Scientist: The target is copper-exporting P-type ATPase A from Bacteroidales: MKTRKLFLFAISLLLFGLTANAQEKKNGKQKKDVVTFTVNMTCDNCKKRIEKNVSWEKGVKDLRVDLEKKAVTITYNPQKTTKEKLKTTIEKLEYTCEIAE

The starting minibinder is: SPFNEMMRQARALLRLMAQLPPHPPPAQQRALDARMKAFLRAFIRAQADADDNPEMPEETRRREQREIPRAHRRVERADARVQ

The predicted pose of the binder on its target:
């Protein structure tokens, strides 16, 4: 029956569209994201501890720590880490860490 | 390449750490800290290059994206032994 074959062909095209959505991981935009945290760091040693421990995270592409503004800005690959993982890394050093607006 | 520089820094750092006792004296700790800083800087550059370099052949990109975390883990384990 020709209509059943066309229907199955249409379903196959819909499934192909679902696989095409998986292709968006090929998009270069998914390799880069930026987060800024406010961190209660007070001294140069605090800054150094944060720099070392954040630099160990897979996927970190740039790291800027501003002690005066208490701001940590991280450029990262969201395929390899997350802002939540980065937040946890800083909190494990016993600092408060909140996403800055 | 940023990858080759990172690997060079990793090898130099691993050789240094292999020669150190646990909890090394201050002068040796300062030398270790300097080498670690150089490695971490090169590691970040290599990650960024492997992700962002449009001229990198895809085969090279996949290899570097596999090898960069391996180098990181080797250095991390060696540092844990020394610290």
């Amino acid at each position: 029956m020709k209509t059943r074959k066309l229907f199955l062909f249409a379903i196959s095209l819909l499934l192909f569209g679902l696989t095409a959505n998986a292709q968006e991981k090929k998009n270069g935009k998914q390799k880069k994201d930026v987060v800024t945290f406010t961190v209660n760091m007070t001294c140069d040693n605090c800054k150094k501890r944060i720099e070392k421990n954040v630099s160990w995270e897979k996927g970190v592409k740039d790291l800027r720590v501003d002690l005066e503004k208490k701001a940590v800005t991280i450029t990262y690959n969201p395929q390899k880490t997350t802002k939540e993982k980065l937040k946890t890394t800083i909190e494990k050093l016993e600092y408060t860490c909140e996403i800055a607006e | 390449s940023p990858f080759n520089e990172m690997m060079r820094q990793a090898r130099a750092l691993l050789r240094l750490m292999a020669q150190l006792p646990p909890h090394p004296p201050p002068a040796q700790q300062r030398a270790l800290d300097a080498r670690m800083k150089a490695f971490l800087r090169a590691f970040i550059r290599a990650q960024a290059d492997a992700d962002d370099n449009p001229e990198m052949p895809e085969e090279t990109r996949r290899r570097e994206q596999r090898e960069i975390p391996r180098a990181h883990r080797r250095v991390e384990r060696a540092d844990a032994r020394v610290q």

Colleague: All structures and binding changes here are computational predictions, not measurements.

Scientist: With the starting design as the current lead, what does Asp51→Asn do?

Colleague: Binder Asp51, in helix 2, rests against the target's Lys61, forms a salt bridge with it and hydrogen-bonds to target Asn77. The mutation is predicted to be severely damaging. No reliable binding arrangement emerges, but asparagine keeps the size while dropping the charge, so the charge probably matters.

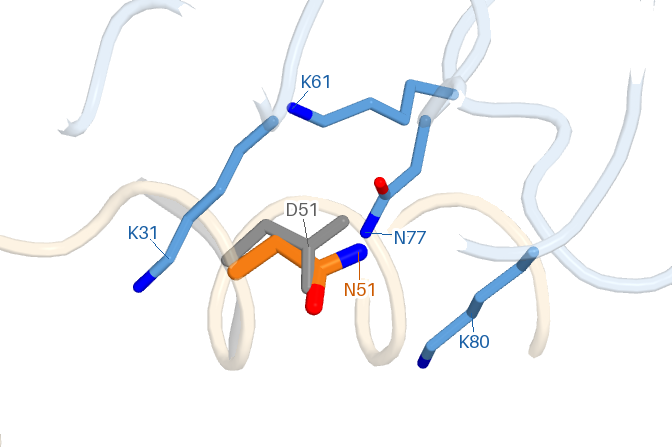
Asp51→Asn is overlaid on the earlier pose, with the old side chain gray, the new one orange and target Lys31, Lys61, Asn77 and Lys80 blue. Only one of the repeated predictions is pictured each time, with dashes for its possible hydrogen bonds; the text follows the consensus of the predictions, so the two can differ.

Scientist: What about Asp79→Tyr, in helix 3?

Colleague: Binder Asp79 makes a salt bridge with target Lys52. This design scores below the current lead. Its placement is uncertain, though a neutral ring presumably cannot replace the attraction to lysine.

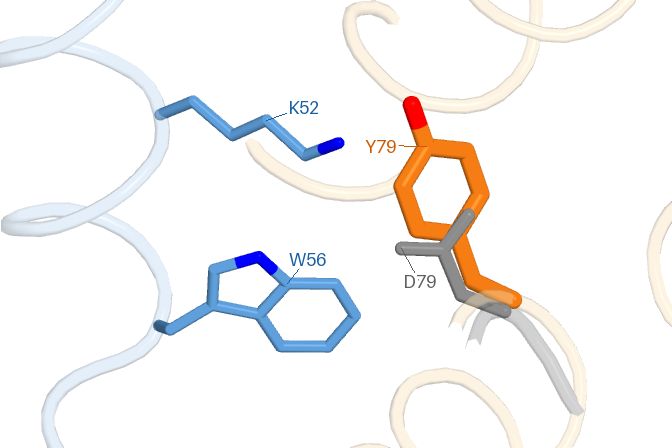
Asp79→Tyr is superimposed on the earlier pose beside target Lys52 and Trp56.

Scientist: And Arg61→Glu, in the same helix?

Colleague: Binder Arg61 has no consistent contact with the target. With glutamate, the modelled interaction gets much weaker, and the binder cannot be placed reliably. The contacts don't explain this result.

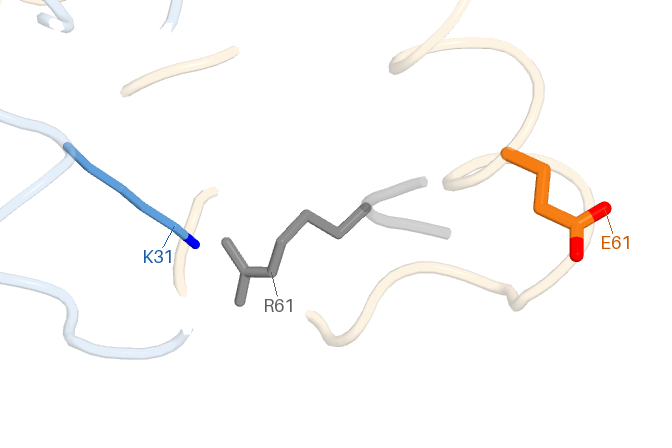
Arg61→Glu is laid over the earlier pose with target Lys31.

Scientist: How does Val75→Ile fare?

Colleague: Val75, in binder helix 3, sits against the target's Trp56. Isoleucine is predicted to impair binding. There is no dependable structure to inspect, but both residues are hydrophobic, so the extra carbon may simply fit poorly beside the ring.

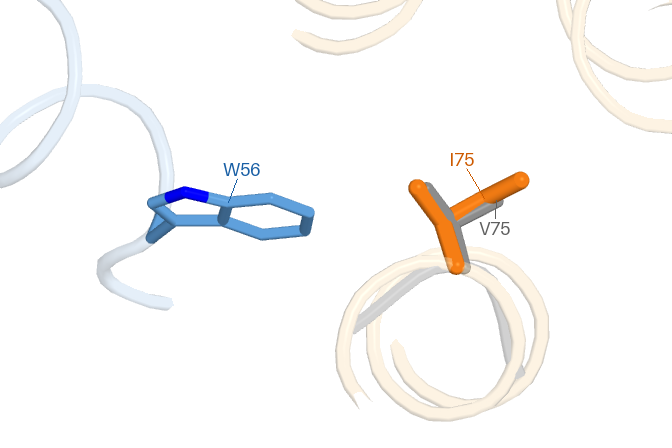
Val75→Ile is overlaid on the earlier pose next to target Trp56.

Scientist: What happens next door, with Glu76→Gly?

Colleague: Binder Glu76 also lies against target Trp56. The mutation is predicted to diminish binding sharply, leaving the complex poorly defined. Glycine offers no side chain to cover the ring and tends to destabilize helices, and either effect could contribute.

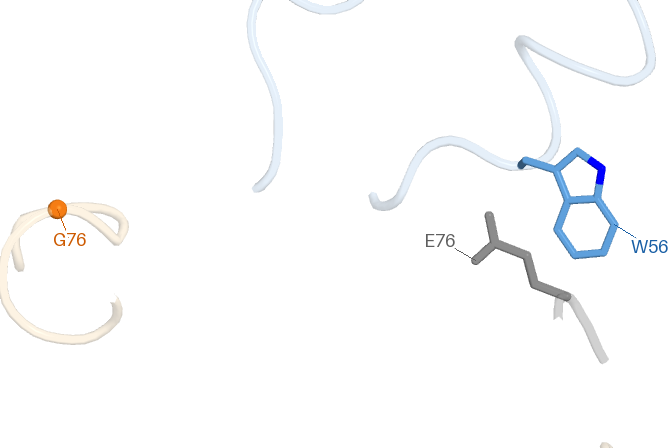
Glu76→Gly is shown on the earlier pose with target Trp56.

Scientist: Back in helix 2, what does Asp51→Phe give?

Colleague: It replaces the aspartate that engages target Lys61 and Asn77. The design scores far below the current lead, with no trustworthy docking. Phenylalanine and asparagine differ greatly in shape but both lack the negative charge, which is the likeliest common cause.

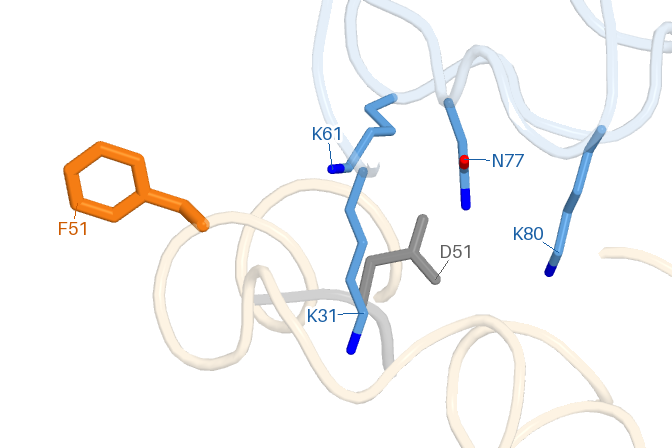
Asp51→Phe is superimposed on the earlier pose among target Lys31, Lys61, Asn77 and Lys80.

Scientist: And Leu40→Val?

Colleague: Leu40, in binder helix 2, nestles against Lys52, Ser55 and Trp56 on a target helix. The modelled interaction gets weaker. The new contacts are uncertain, but valine is shorter and less suited to helices, so it may not reach that surface as well.

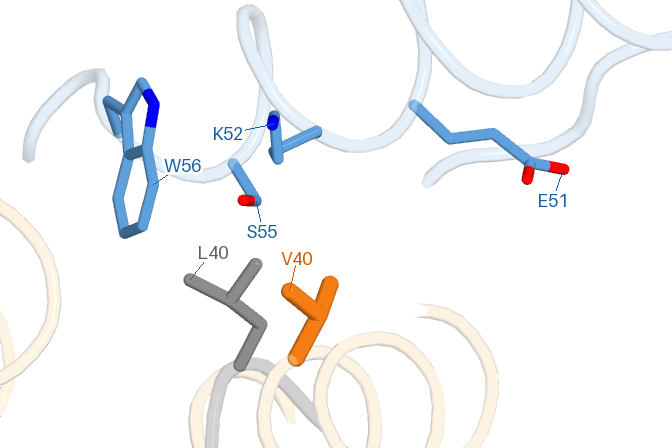
Leu40→Val appears with target Glu51, Lys52, Ser55 and Trp56.

Scientist: What comes of Asp52→Gln?

Colleague: Binder Asp52, also in helix 2, forms its own salt bridge with target Lys61. Glutamine is predicted to impair binding greatly, and no clear arrangement results. An amide can hydrogen-bond, but that probably cannot substitute for the charge pairing.

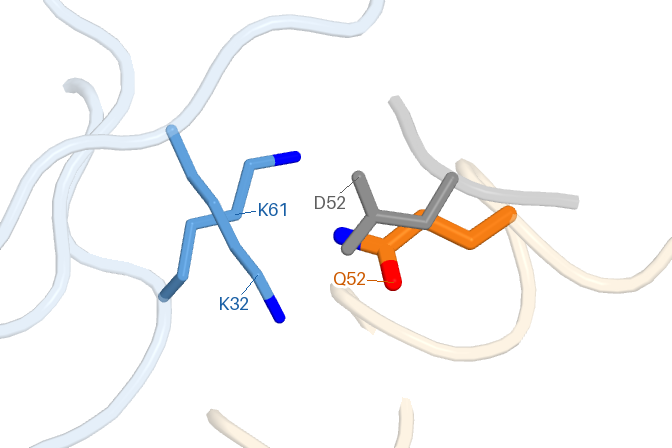
Asp52→Gln is shown with target Lys32 and Lys61.

Scientist: How about Leu40→Gln?

Colleague: This again changes the leucine touching target Lys52, Ser55 and Trp56. It is predicted to be tolerated, scoring about level with the current lead, and is not carried forward. Gln40 still touches Lys52 and Ser55, but not Trp56. Binder Asp33 gains a salt bridge to target Lys48, while binder Asp51 loses its packing against target Lys61 and its hydrogen bond to Asn77. Taken with valine, this suggests that reach or helix preference matters more here than hydrophobicity.

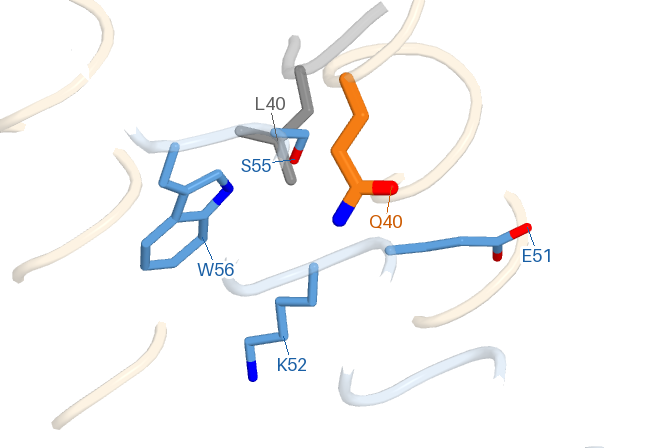
Leu40→Gln is drawn beside target Glu51, Lys52, Ser55 and Trp56.

Scientist: What does Asp52→Asn do?

Colleague: It swaps the aspartate paired with target Lys61 for an amide of similar size. The modelled interaction gets far weaker. The binder's position is unresolved, but with side-chain length preserved, the missing charge is the likely reason.

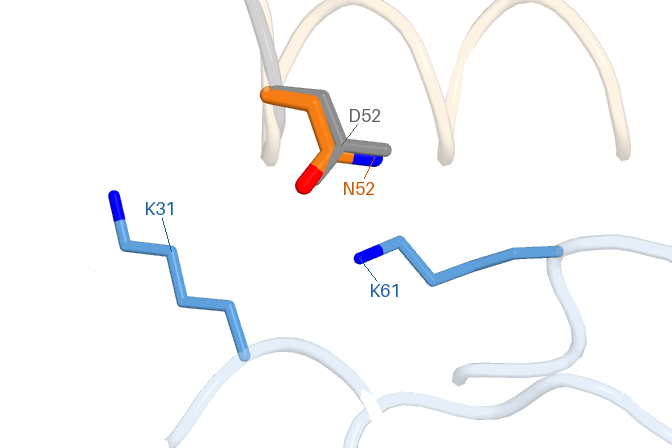
Asp52→Asn is overlaid on the earlier pose with target Lys31 and Lys61.

Scientist: And Ala48→Tyr?

Colleague: Ala48, in binder helix 2, lies against target Lys61. Tyrosine is predicted to be very damaging and yields no convincing complex. A large ring might crowd the lysine and disturb its pairing with the binder's nearby aspartates.

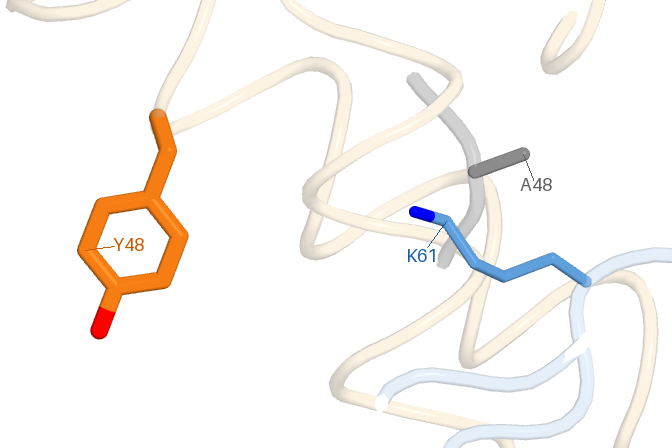
Ala48→Tyr is laid over the earlier pose beside target Lys61.

Scientist: Where does Asp52→Leu land?

Colleague: Here the aspartate bridging to target Lys61 becomes hydrophobic. The design scores far below the current lead, and its contacts cannot be assigned. Glutamine, asparagine and leucine all remove the carboxylate, which points to a need for negative charge at this position.

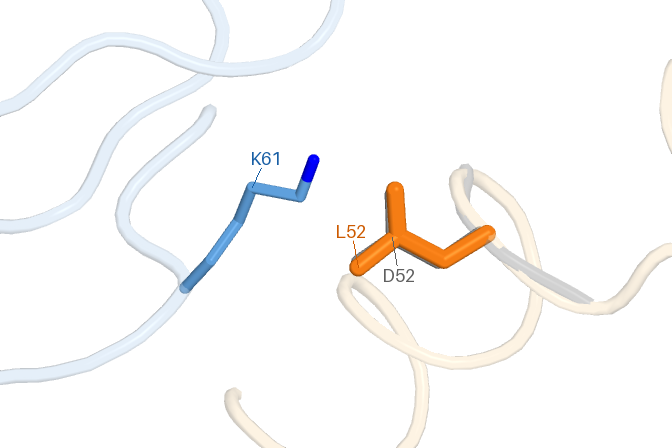
Asp52→Leu is superimposed on the earlier pose with target Lys61.

Scientist: What about Met36→Val?

Colleague: Met36, in binder helix 2, touches target Trp56. Valine is predicted to diminish binding, so the starting design remains the current lead. The geometry is uncertain, but a short, branched side chain may lack methionine's reach or sit less comfortably in the helix.

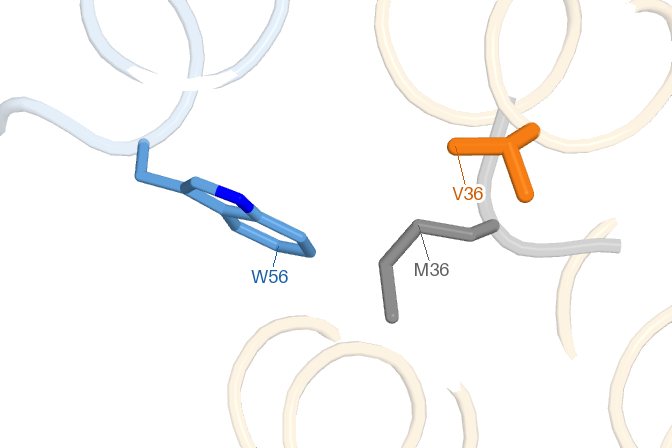
Met36→Val appears alongside target Trp56.

Scientist: How does Gln47→Arg fare?

Colleague: Gln47, in binder helix 2, hydrogen-bonds to the backbone of Gly59 and Val60 in a target loop and rests against Gly59. The mutation is predicted to improve binding, and this design becomes the current lead. Arg47 hydrogen-bonds to the backbone of target Ser55, Trp56, Glu57 and Val60. Its long, positive side chain plausibly suits the carbonyl oxygens exposed where the target helix ends.

The binder also shifts. Its Asp33 now touches target Lys48 and forms a salt bridge with it, while its Lys37 comes near the similarly charged target Lys47. Binder Met36 and Leu40 lose contact with target Trp56, and binder Asp51 stops packing against target Lys61. The benefit may therefore reflect the repositioning as well as the arginine's own bonds.

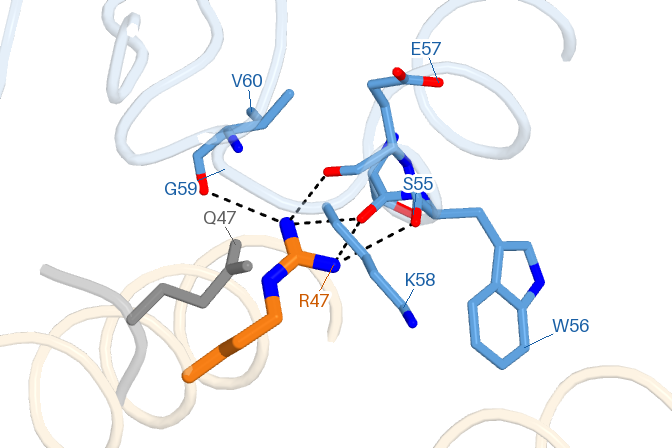
Gln47→Arg is shown with target Ser55, Trp56, Glu57, Lys58, Gly59 and Val60.

Scientist: With Arg47 kept, what does Asp33→Ala do?

Colleague: Asp33, in binder helix 2, is the residue now paired with target Lys48. Alanine is predicted to be highly damaging, with no reliable placement of the binder. That suggests the salt bridge helps hold the shifted arrangement.

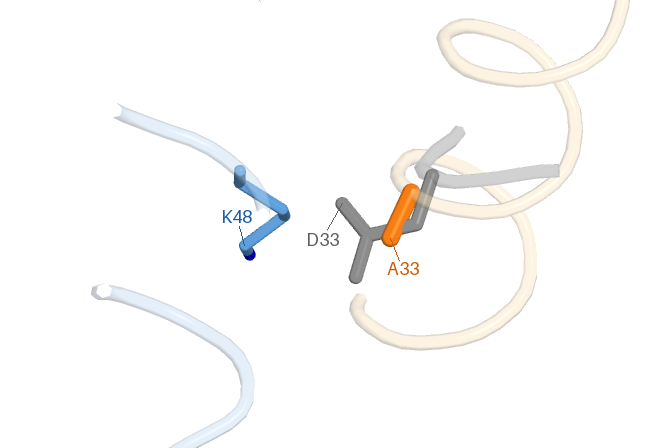
Asp33→Ala is overlaid on the earlier pose beside target Lys48.

Scientist: And Lys37→Arg, a turn along that helix?

Colleague: Binder Lys37 sits near the positive charge of target Lys47. With arginine, the modelled interaction gets much stronger, and this design takes over as the current lead. Arg37 forms salt bridges with target Asp44 and Glu51 and lies against Glu51. Its broad charged tip probably reaches acids that lysine did not engage. That apparently outweighs the drawbacks: target Lys47 is still close, binder Asp33 approaches the negative target Asp44, and binder Phe43 loses contact with target Ser55.

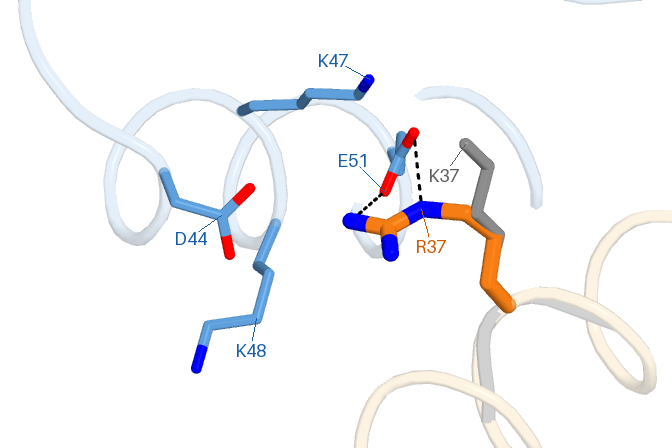
Lys37→Arg is shown with the old binder laid onto the new pose, among target Asp44, Lys47, Lys48 and Glu51.

Scientist: What happens when Asn4→Leu is added?

Colleague: Asn4, in binder helix 1, makes no persistent target contact. The mutation is predicted to be tolerated, with essentially no change, and the current lead keeps Asn4. Leucine finds no steady partner either, which probably explains the lack of effect.

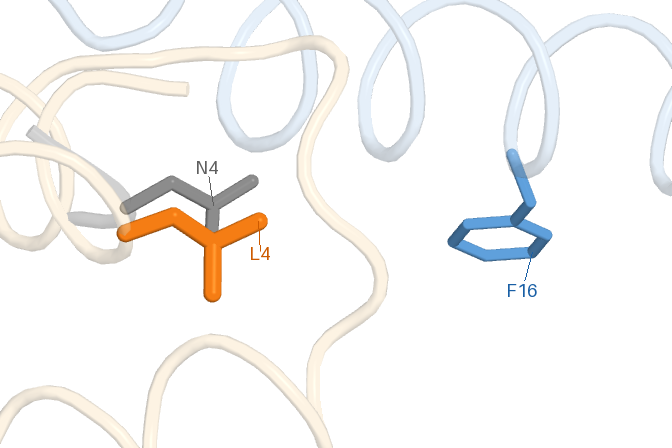
Asn4→Leu is drawn with target Phe16.

Scientist: What about His72→Arg?

Colleague: In the current lead, His72 on helix 3 rests against target Trp56. Arginine is predicted to boost binding, making this design the current lead. Arg72 keeps that contact, binder Phe39 and Leu40 now meet Trp56 too, and binder Arg47 touches target Lys58. Binder Arg37 gives up its salt bridge to target Asp44. A cation–π attraction between arginine and the tryptophan ring could contribute, as could the fuller enclosure of that ring.

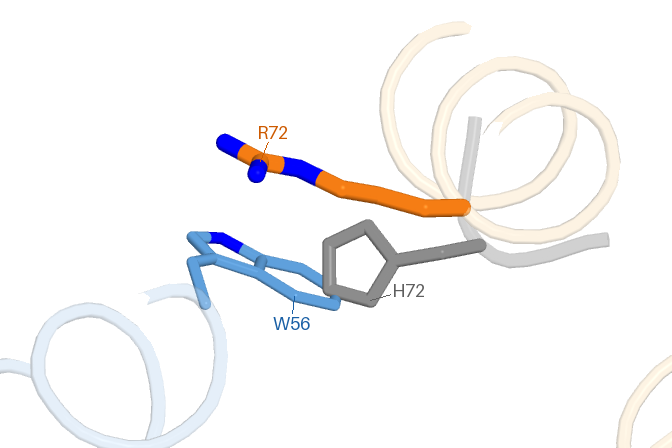
His72→Arg appears beside target Trp56.

Scientist: Which design is best overall?

Colleague: The one carrying Lys37→Arg/Gln47→Arg/His72→Arg. It scores far above the starting design, and its interface is predicted with confidence. Its sequence is: SPFNEMMRQARALLRLMAQLPPHPPPAQQRALDARMRAFLRAFIRARADADDNPEMPEETRRREQREIPRARRRVERADARVQ

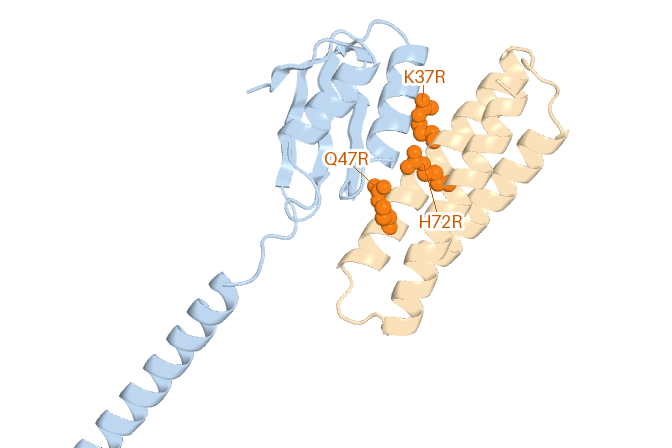
The final complex shows the target in pale blue and the binder in pale orange, with the Lys37→Arg/Gln47→Arg/His72→Arg side chains as orange spheres.

Scientist: So what does this target want from a binder?

Colleague: The predictions favor acidic side chains facing its lysines. In the best design, binder Asp33, Asp52 and Asp79 pair with target Lys48, Lys61 and Lys52, respectively. Binder Asp51, initially paired with Lys61, ends up against target Lys80. Every neutral replacement tried at these positions is predicted to impair binding, even asparagine at 51 or 52.

They also favor surrounding target Trp56, here with binder Phe39, Leu40, Phe43, Arg72 and Glu76, the last of which also hydrogen-bonds to it. Beside that patch, binder Ile44 lies against target Ser55, Lys61 and Asp62. Although the site is rich in lysine, arginine is favored where it has a specific partner: binder position 37 with target Glu51, position 47 with the backbone at the helix end and adjoining loop, and position 72 with the tryptophan.

Besides neutralizing those aspartates, the predictions argue against a bulky ring at binder position 48, valine at 36 or 40, isoleucine at 75, glycine at 76 and, for unclear reasons, glutamate at 61. Those warnings come from the starting arrangement, so they may not all carry over once the binder shifts.